User: What is the starting design, and how does it sit on the bacterial RNA polymerase-binding transcription factor CarD?

Target: MAEFHVGDKAVYPGYGVAEITGIENREISGTEQRFYVLRVLGKDMTLMVPMSNADSVGLRNLIGKPEVDEVFEVLRKRGEKISTATWNRRYREYMEKVRTGSLTEIATVMRDLCLLRSDKDLSYGERNMLETARALLVQELALAKGDAEDAVEAEIEALFG

Starting binder: MDAFEKLYREWLEYYKKFKKELKRLYKEADKEDGDDEYVKLMDELFARWDKFMEYYSKRWQEIKKAEQ

Structure prediction before any mutation:
């Protein structure tokens, strides 16, 4: 269970990295409730998340150095069997990973779509999902590595030719 | 009920409804007549959630400004 303090970075799945800018204590119908105040990096957006809902919304820590290596191992992996699931099931699985998943799950989506792209044109939905997965992946990896986003993006693109 | 409590309860109600609809759509992915409609419904659900979160962010900022 993740616990955050003011100044910490956190990941809000689907929105990316945010900074904890405050903790609000409020009395709601006689009961004290605590809220994380999050500023989403790169957007003019402030989110207030009840601490009691932090786990259910999927709020998590940024990955560390060992997890960076794991993500790149996922991105390099080739030869996995292609799913025979219907498009609806595949779309649900990808959406779930992108909107609620770990960074390795997001990396799996990006890898699968990049490899598919080399074989055929992606649909509009597939292209949109690839761009969303790429943005989330690059943002968090850059922060975890301490590198510029364009350097990380180039490193990832080199894996797919 | 003050403005913050009203906003918090609005978020809770929306979040519960969103999760319920998302769970329903996840189950519908297993139906054999999958088509473009399923993807469209999924996209529309997340678009409505994202729009609500933008509204929620603006309302929070307004409440904080008024408390200054």
């Amino acid at each position: 269970m993740a616990e955050f303090h003011v100044g910490d970075k956190a990941v809000y799945p689907g929105y990316g990295v945010a900074e904890i800018t405050g903790i609000e204590n409020r009395e709601i119908s006689g009961t004290e409730q605590r809220f994380y105040v999050l500023r989403v990096l790169g957007k003019d957006m402030t989110l207030m998340v009840p601490m009691s809902n932090a786990d259910s919304v999927g709020l998590r820590n940024l990955i560390g150095k060992p997890e960076v290596d794991e993500v790149f191992e996922v991105l390099r992996k080739r030869g996995e069997k292609i799913s025979t699931a219907t498009w609806n099931r595949r779309y649900r699985e990808y959406m779930e990973k992108v909107r609620t998943g770990s960074l390795t799950e997001i990396a799996t989506v990006m890898r699968d779509l990049c490899l598919l792209r080399s074989d055929k044109d992606l649909s509009y939905g597939e292209r949109n999902m690839l761009e969303t997965a790429r943005a989330l992946l690059v943002q968090e990896l850059a922060l975890a590595k301490g590198d510029a986003e364009d350097a990380v993006e180039a490193e990832i693109e080199a894996l797919f030719g | 009920m003050d403005a913050f409590e009203k906003l918090y309860r609005e978020w809770l109600e929306y979040y519960k409804k969103f999760k319920k609809e998302l769970k329903r759509l996840y189950k519908e992915a297993d139906k054999e007549d999958g088509d473009d409609e399923y993807v469209k419904l999924m996209d529309e659900l997340f678009a409505r959630w994202d729009k609500f979160m933008e509204y929620y962010s603006k309302r929070w900022q307004e409440i904080k400004k008024a408390e200054q």

Advisor: It is a 68-residue minibinder with two helices joined by a loop. All structures and effects described here come from comparing computed models, with nothing measured.

The binder's ends cover CarD's strands, where binder F4 and Y8 meet target I28 and F35, and binder W60 lies over target V37, T46 and M48. Nearer the loop, binder Y26, A29, M42 and F46 line a CarD helix carrying N88, R92 and M95. Binder D30 and D50 form salt bridges with target R89 and R99.

User: Which better describes the D50->E + E54->D mutant, a stronger binder than the start or a weaker one?

Advisor: Neither; it is predicted to bind equivalently. The longer E50 keeps the salt bridge to CarD's R99 but gives up the hydrogen bond and packing with CarD's Y15, apparently at little cost. Binder position 54 only grazes target M45 either way. The start remains the best design so far.

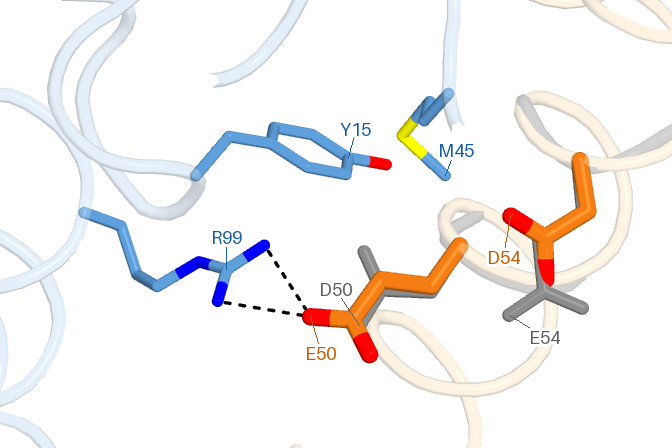
D50->E + E54->D near target Y15, M45 and R99, with old side chains gray, new ones orange and target residues blue. Each close-up shows one of several predicted models, with close polar atoms joined by dashes; the text counts only contacts that most of the models share.

User: Can I order Y15->K + D35->Q without worrying about losing binding?

Advisor: Yes, predicted binding holds steady. Binder Y15 hydrogen-bonds to CarD's S56 and rests on V57, whereas lysine only brushes target N53. In the binder's loop, Q35 reaches target W87, which may compensate. Neither substitution is kept.

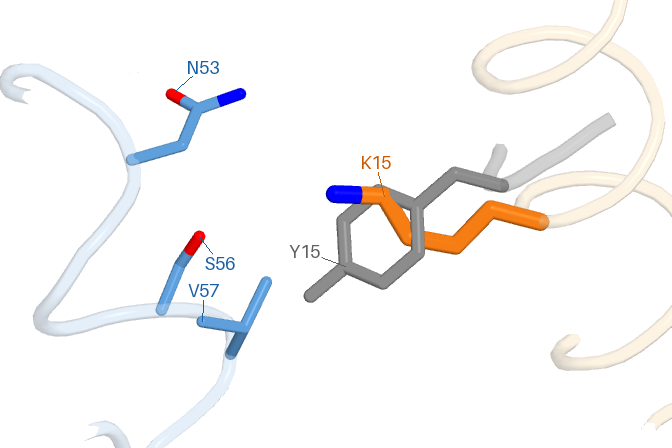
Y15->K with target N53, S56 and V57.

User: Can E5->Y + M53->Q be regarded as beneficial for engaging the target?

Advisor: No, the models find it inconsequential. Y5 still leans on CarD's I28, but binder positions 5 and 9 both lose their hydrogen bonds to target S29. Q53 preserves methionine's contacts with target Y15 and L47, and its amide bonds to target Y12. These polar trades may cancel, and the start stays.

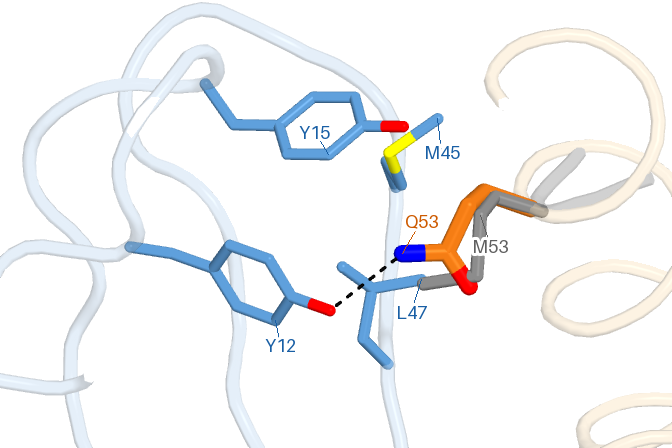
M53->Q among target Y12, Y15, M45 and L47.

User: Is binding lost with E54->Q + S57->Q?

Advisor: Yes, predicted binding declines. Q54 remains peripheral. Q57 retains serine's hydrogen bond to the backbone of CarD's T46 and presses against target M45 and T46, while binder W60 loses touch with T46. The longer side chain may crowd this strand, so the start is retained.

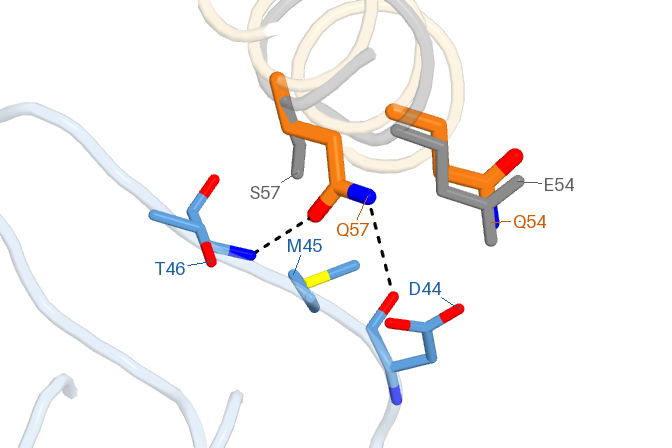
S57->Q + E54->Q beside target D44, M45 and T46.

User: Would F4->N + A29->Q tighten or loosen the grip on the target?

Advisor: Loosen it greatly, by prediction. Binder F4 fills a largely hydrophobic patch formed by CarD's R26, I28, F35 and M48, and the small, polar asparagine reaches only R26. Q29 gains a hydrogen bond to target R92 but loses alanine's contact with N88. Either could contribute, and both are discarded.

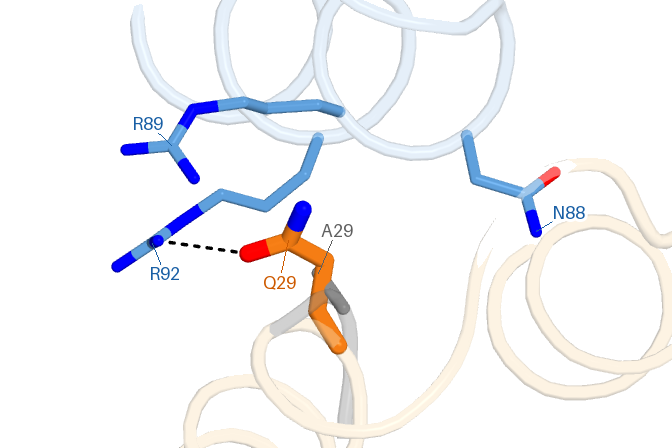
A29->Q next to target N88, R89 and R92.

User: Does D36->G + W60->Y give better affinity than the best design so far?

Advisor: Yes, better predicted affinity. Y60 covers CarD's V37, T46 and M48 as tryptophan does, and its hydroxyl adds a hydrogen bond to target E24. Position 36 makes no stable contact before or after, but glycine may let the loop resettle, since binder D33 now bonds to target N88. Their shares cannot be separated, and both carry forward into the new best design so far.

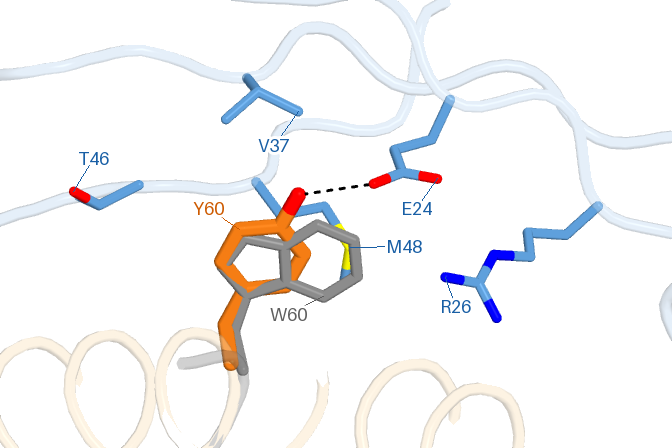
W60->Y with target E24, R26, V37, T46 and M48.

User: Is the R9->F + Y56->V mutant stronger or weaker than that design?

Advisor: Neither; the models make them comparable. F9 exchanges a hydrogen bond to CarD's S29 for hydrophobic contact with I28. V56 loses tyrosine's packing and backbone hydrogen bond at target M48, although binder L7 now meets that methionine, perhaps compensating. The pair is not adopted.

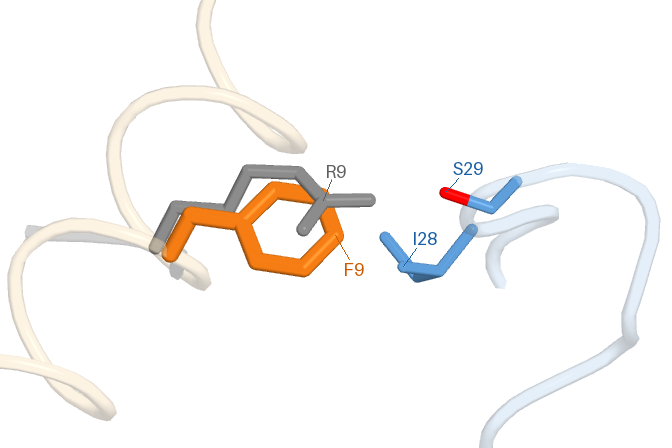
R9->F near target I28 and S29.

User: Could I order Y38->V + F46->Y without sacrificing binding?

Advisor: Yes, binding is expected to improve. The smaller V38 keeps contact with CarD's N88 and lets go of R92, while Y46 lies against target M95 and R99 as phenylalanine does. Binder A29 and D30 gain hydrogen bonds involving the backbone at target R89, though binder Y26 and D33 lose bonds nearby. Less bulk at 38 may let this end seat better, but neither substitution is tested alone. Both join the best design so far.

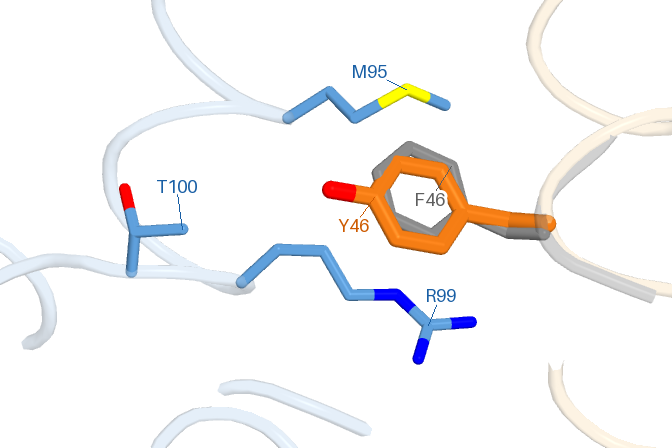
F46->Y against target M95, R99 and T100.

User: Does E5->S + A29->L benefit engagement of the target?

Advisor: No, it is predicted to be highly detrimental. S5 largely withdraws from CarD's I28 and S29. L29 reaches target Y91 but loses the backbone hydrogen bond to R89, and binder D30 loses its salt bridge there. Since glutamine at 29 also accompanies a steep drop, I infer that this spot needs a small residue. Both are dropped.

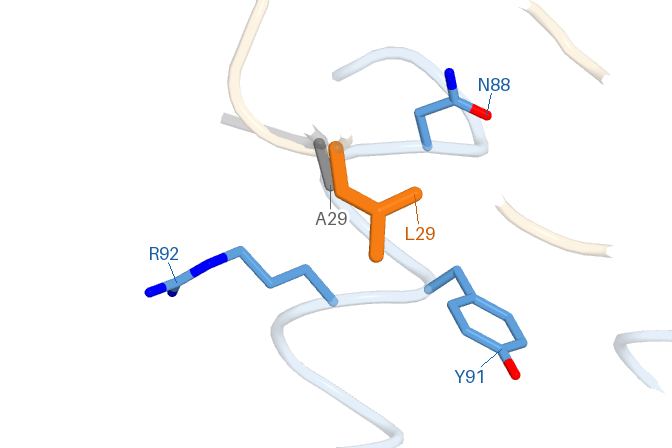
A29->L with target N88, Y91 and R92.

User: Is binding lost with Y15->R + Y46->V?

Advisor: Yes, predicted binding falls sharply. The mutant cannot be placed reliably on CarD, so its contacts are unknown. It removes the binder rings lying against target V57 and against M95 and R99. Lysine at 15 is tolerated in an earlier mutant, which tentatively points to the lost ring at 46. Neither substitution is kept.

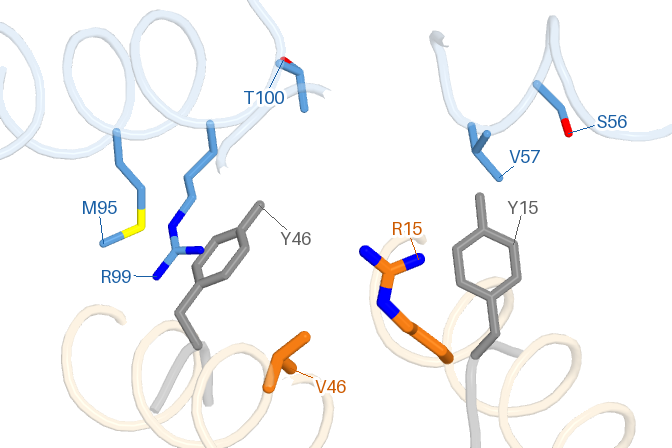
Y15->R + Y46->V laid onto the earlier design's pose, with target S56, V57, M95, R99 and T100.

User: Would Y26->P + K31->E tighten or loosen the grip?

Advisor: Loosen it, according to the models. Binder Y26 stretches across CarD's R92 and E96, whereas P26 offers only a backbone hydrogen bond to R92. Proline can also distort a helix, which might explain why binder A29 and D30 lose hydrogen bonds to target R89. E31 gives up just a faint touch on target T86. The best design so far stands.

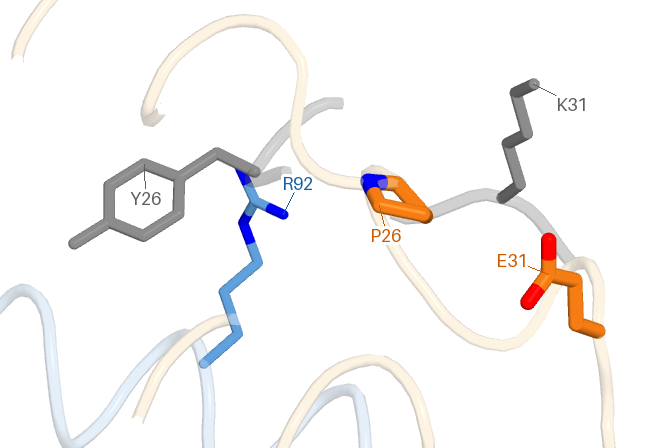
Y26->P + K31->E near target R92, with the old binder laid onto the new pose.

User: Does Y8->W + Y26->Q improve affinity?

Advisor: No, predicted affinity is poorer. W8 meets the same CarD residues as tyrosine, I28, F35 and P50, while Q26 keeps target R92 but loses E96. Both replacements of binder Y26 accompany a decline, suggesting that its ring matters, though the bulkier W8 could contribute. Neither carries forward.

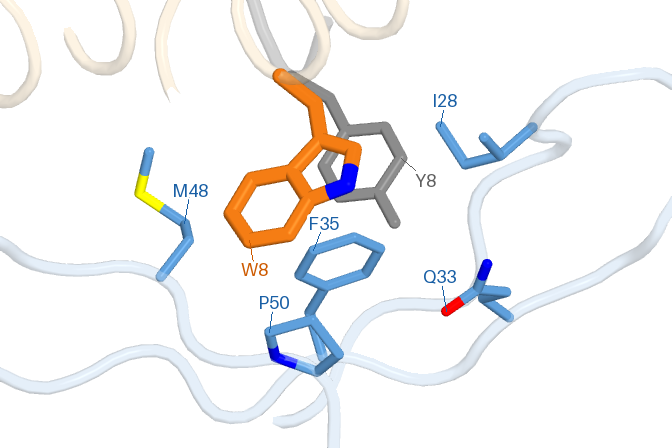
Y8->W among target I28, Q33, F35, M48 and P50.

User: Is D43->R + Y56->W a stronger or a weaker binder?

Advisor: A weaker one, by prediction. Binder D43 hydrogen-bonds to CarD's Y91, but arginine abandons it for target Y124 and brings positive charge toward an arginine-rich helix. W56 still touches target M48 without the backbone hydrogen bond. The tolerated valine mutant lacks that bond too, making R43 the likelier cause. The pair is left behind.

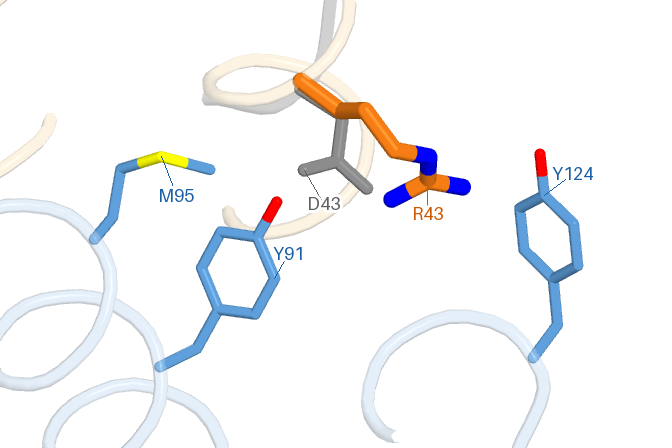
D43->R with target Y91, M95 and Y124.

User: Can I order F4->E + V38->H without risking binding?

Advisor: No, expect a large predicted drop. E4 forms a salt bridge with CarD's R26 but leaves I28 and F35 and sits near the like-charged E24. H38 loses target N88, and binder A29 loses its hold on target N88 and R89. Both ends suffer, and a salt bridge seems a poor exchange for a buried ring. Neither is kept.

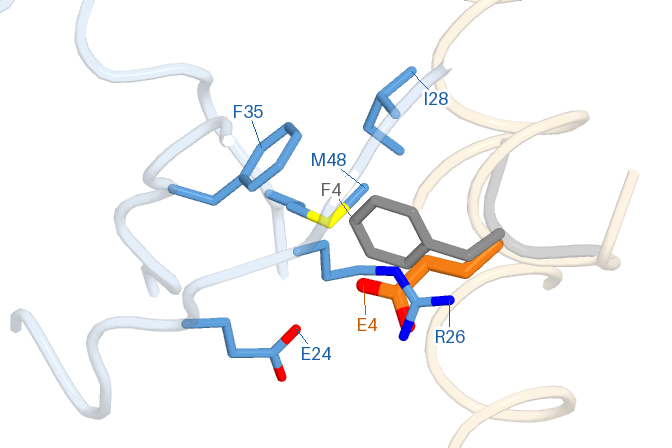
F4->E with target E24, R26, I28, F35 and M48.

User: Can Q61->E + K64->V be considered beneficial?

Advisor: No, its computed effect is negligible. E61 gains a salt bridge to CarD's R39 and a hydrogen bond to T46, but approaches the acidic D44. V64 sheds both lysine's attraction to target E24 and its repulsion from R26. Each position plausibly trades a gain for a loss, and the best design so far is unchanged.

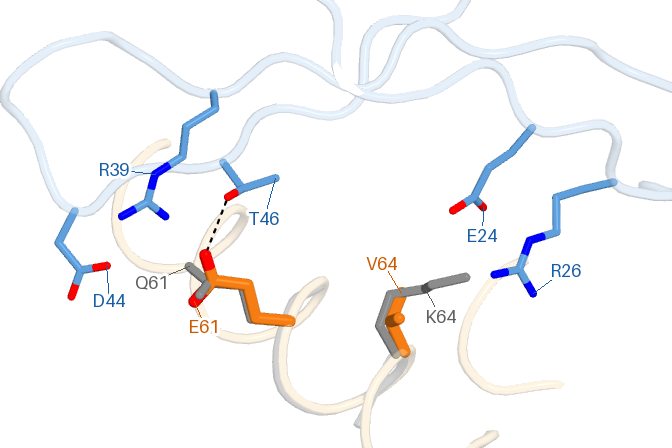
Q61->E + K64->V near target E24, R26, R39, D44 and T46.

User: Is binding lost with F4->W + E54->K?

Advisor: No, the models show it preserved. W4 covers CarD's R26, I28, F35 and M48 just as phenylalanine does, consistent with a need for a large hydrophobic side chain. K54 still touches target M45, so charge at 54 seems unimportant. With no gain, neither is adopted.

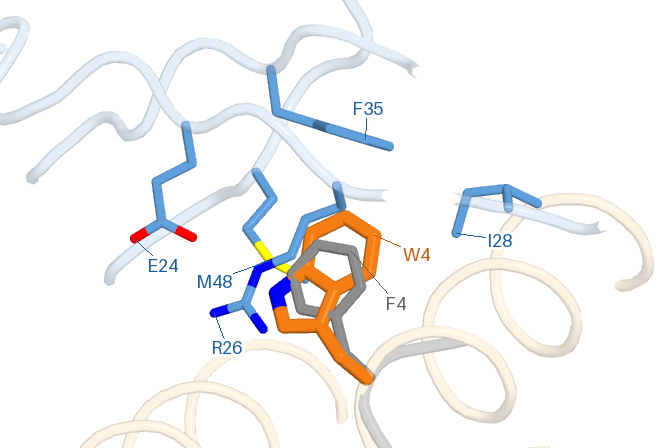
F4->W with target E24, R26, I28, F35 and M48.

User: Would R9->K + Y60->M tighten or loosen the grip?

Advisor: Neither, the predictions suggest. K9 preserves the hydrogen bond to CarD's S29. M60 keeps only target M48, losing V37, T46 and the bond to E24. The contacts do not explain why this costs so little, which cautions against crediting Y60 alone for the earlier gain. The pair is not kept.

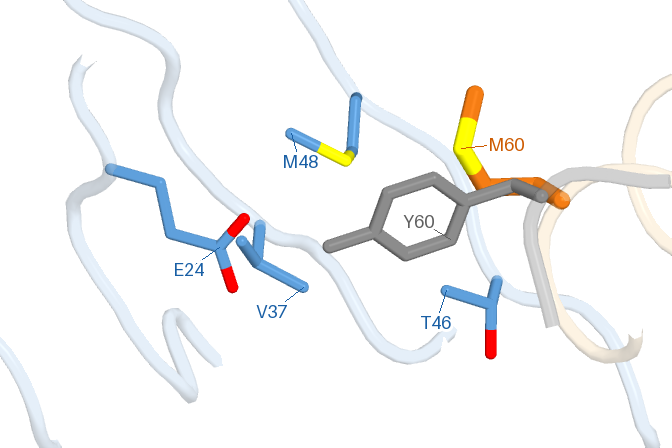
Y60->M with target E24, V37, T46 and M48.

User: Which design is best overall?

Advisor: The one carrying D36->G + Y38->V + F46->Y + W60->Y. It is predicted to bind far better than the start, with a confidently modelled interface.

Final binder: MDAFEKLYREWLEYYKKFKKELKRLYKEADKEDGDGEVVKLMDELYARWDKFMEYYSKRYQEIKKAEQ

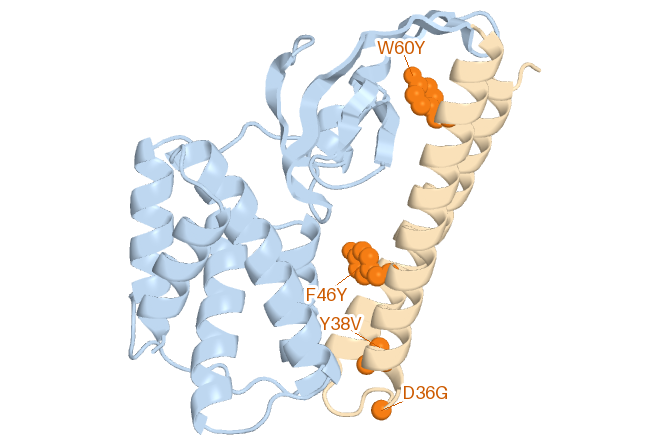
The final complex, with the target pale blue, the binder pale orange and side chains that differ from the start as orange spheres.

User: What does CarD want from a binder?

Advisor: The predictions favor two anchored regions, though paired substitutions make every single-position rule an inference. On CarD's strands, they favor phenylalanine or tryptophan at binder position 4, covering target I28, F35 and M48, with Y8 alongside. Binder 57 does best as the small serine against the backbone of target T46. Tyrosine suits binder 60, although methionine is tolerated.

Along CarD's helix, they favor binder Y26 over target R92 and E96, and an aromatic at binder 46 against target M95 and R99. Compact A29 and V38 appear to let the binder nestle against target N88 and R89, perhaps helped by G36 in the loop. Acidic binder residues at 30, 43 and 50 complement target R89, Y91 and R99, respectively. Binder positions 9, 54, 61 and 64 look more permissive.

The models argue against small polar or acidic residues at binder position 4, extra bulk at 29 or 57, arginine at 43, and removing the rings at 26 or 46.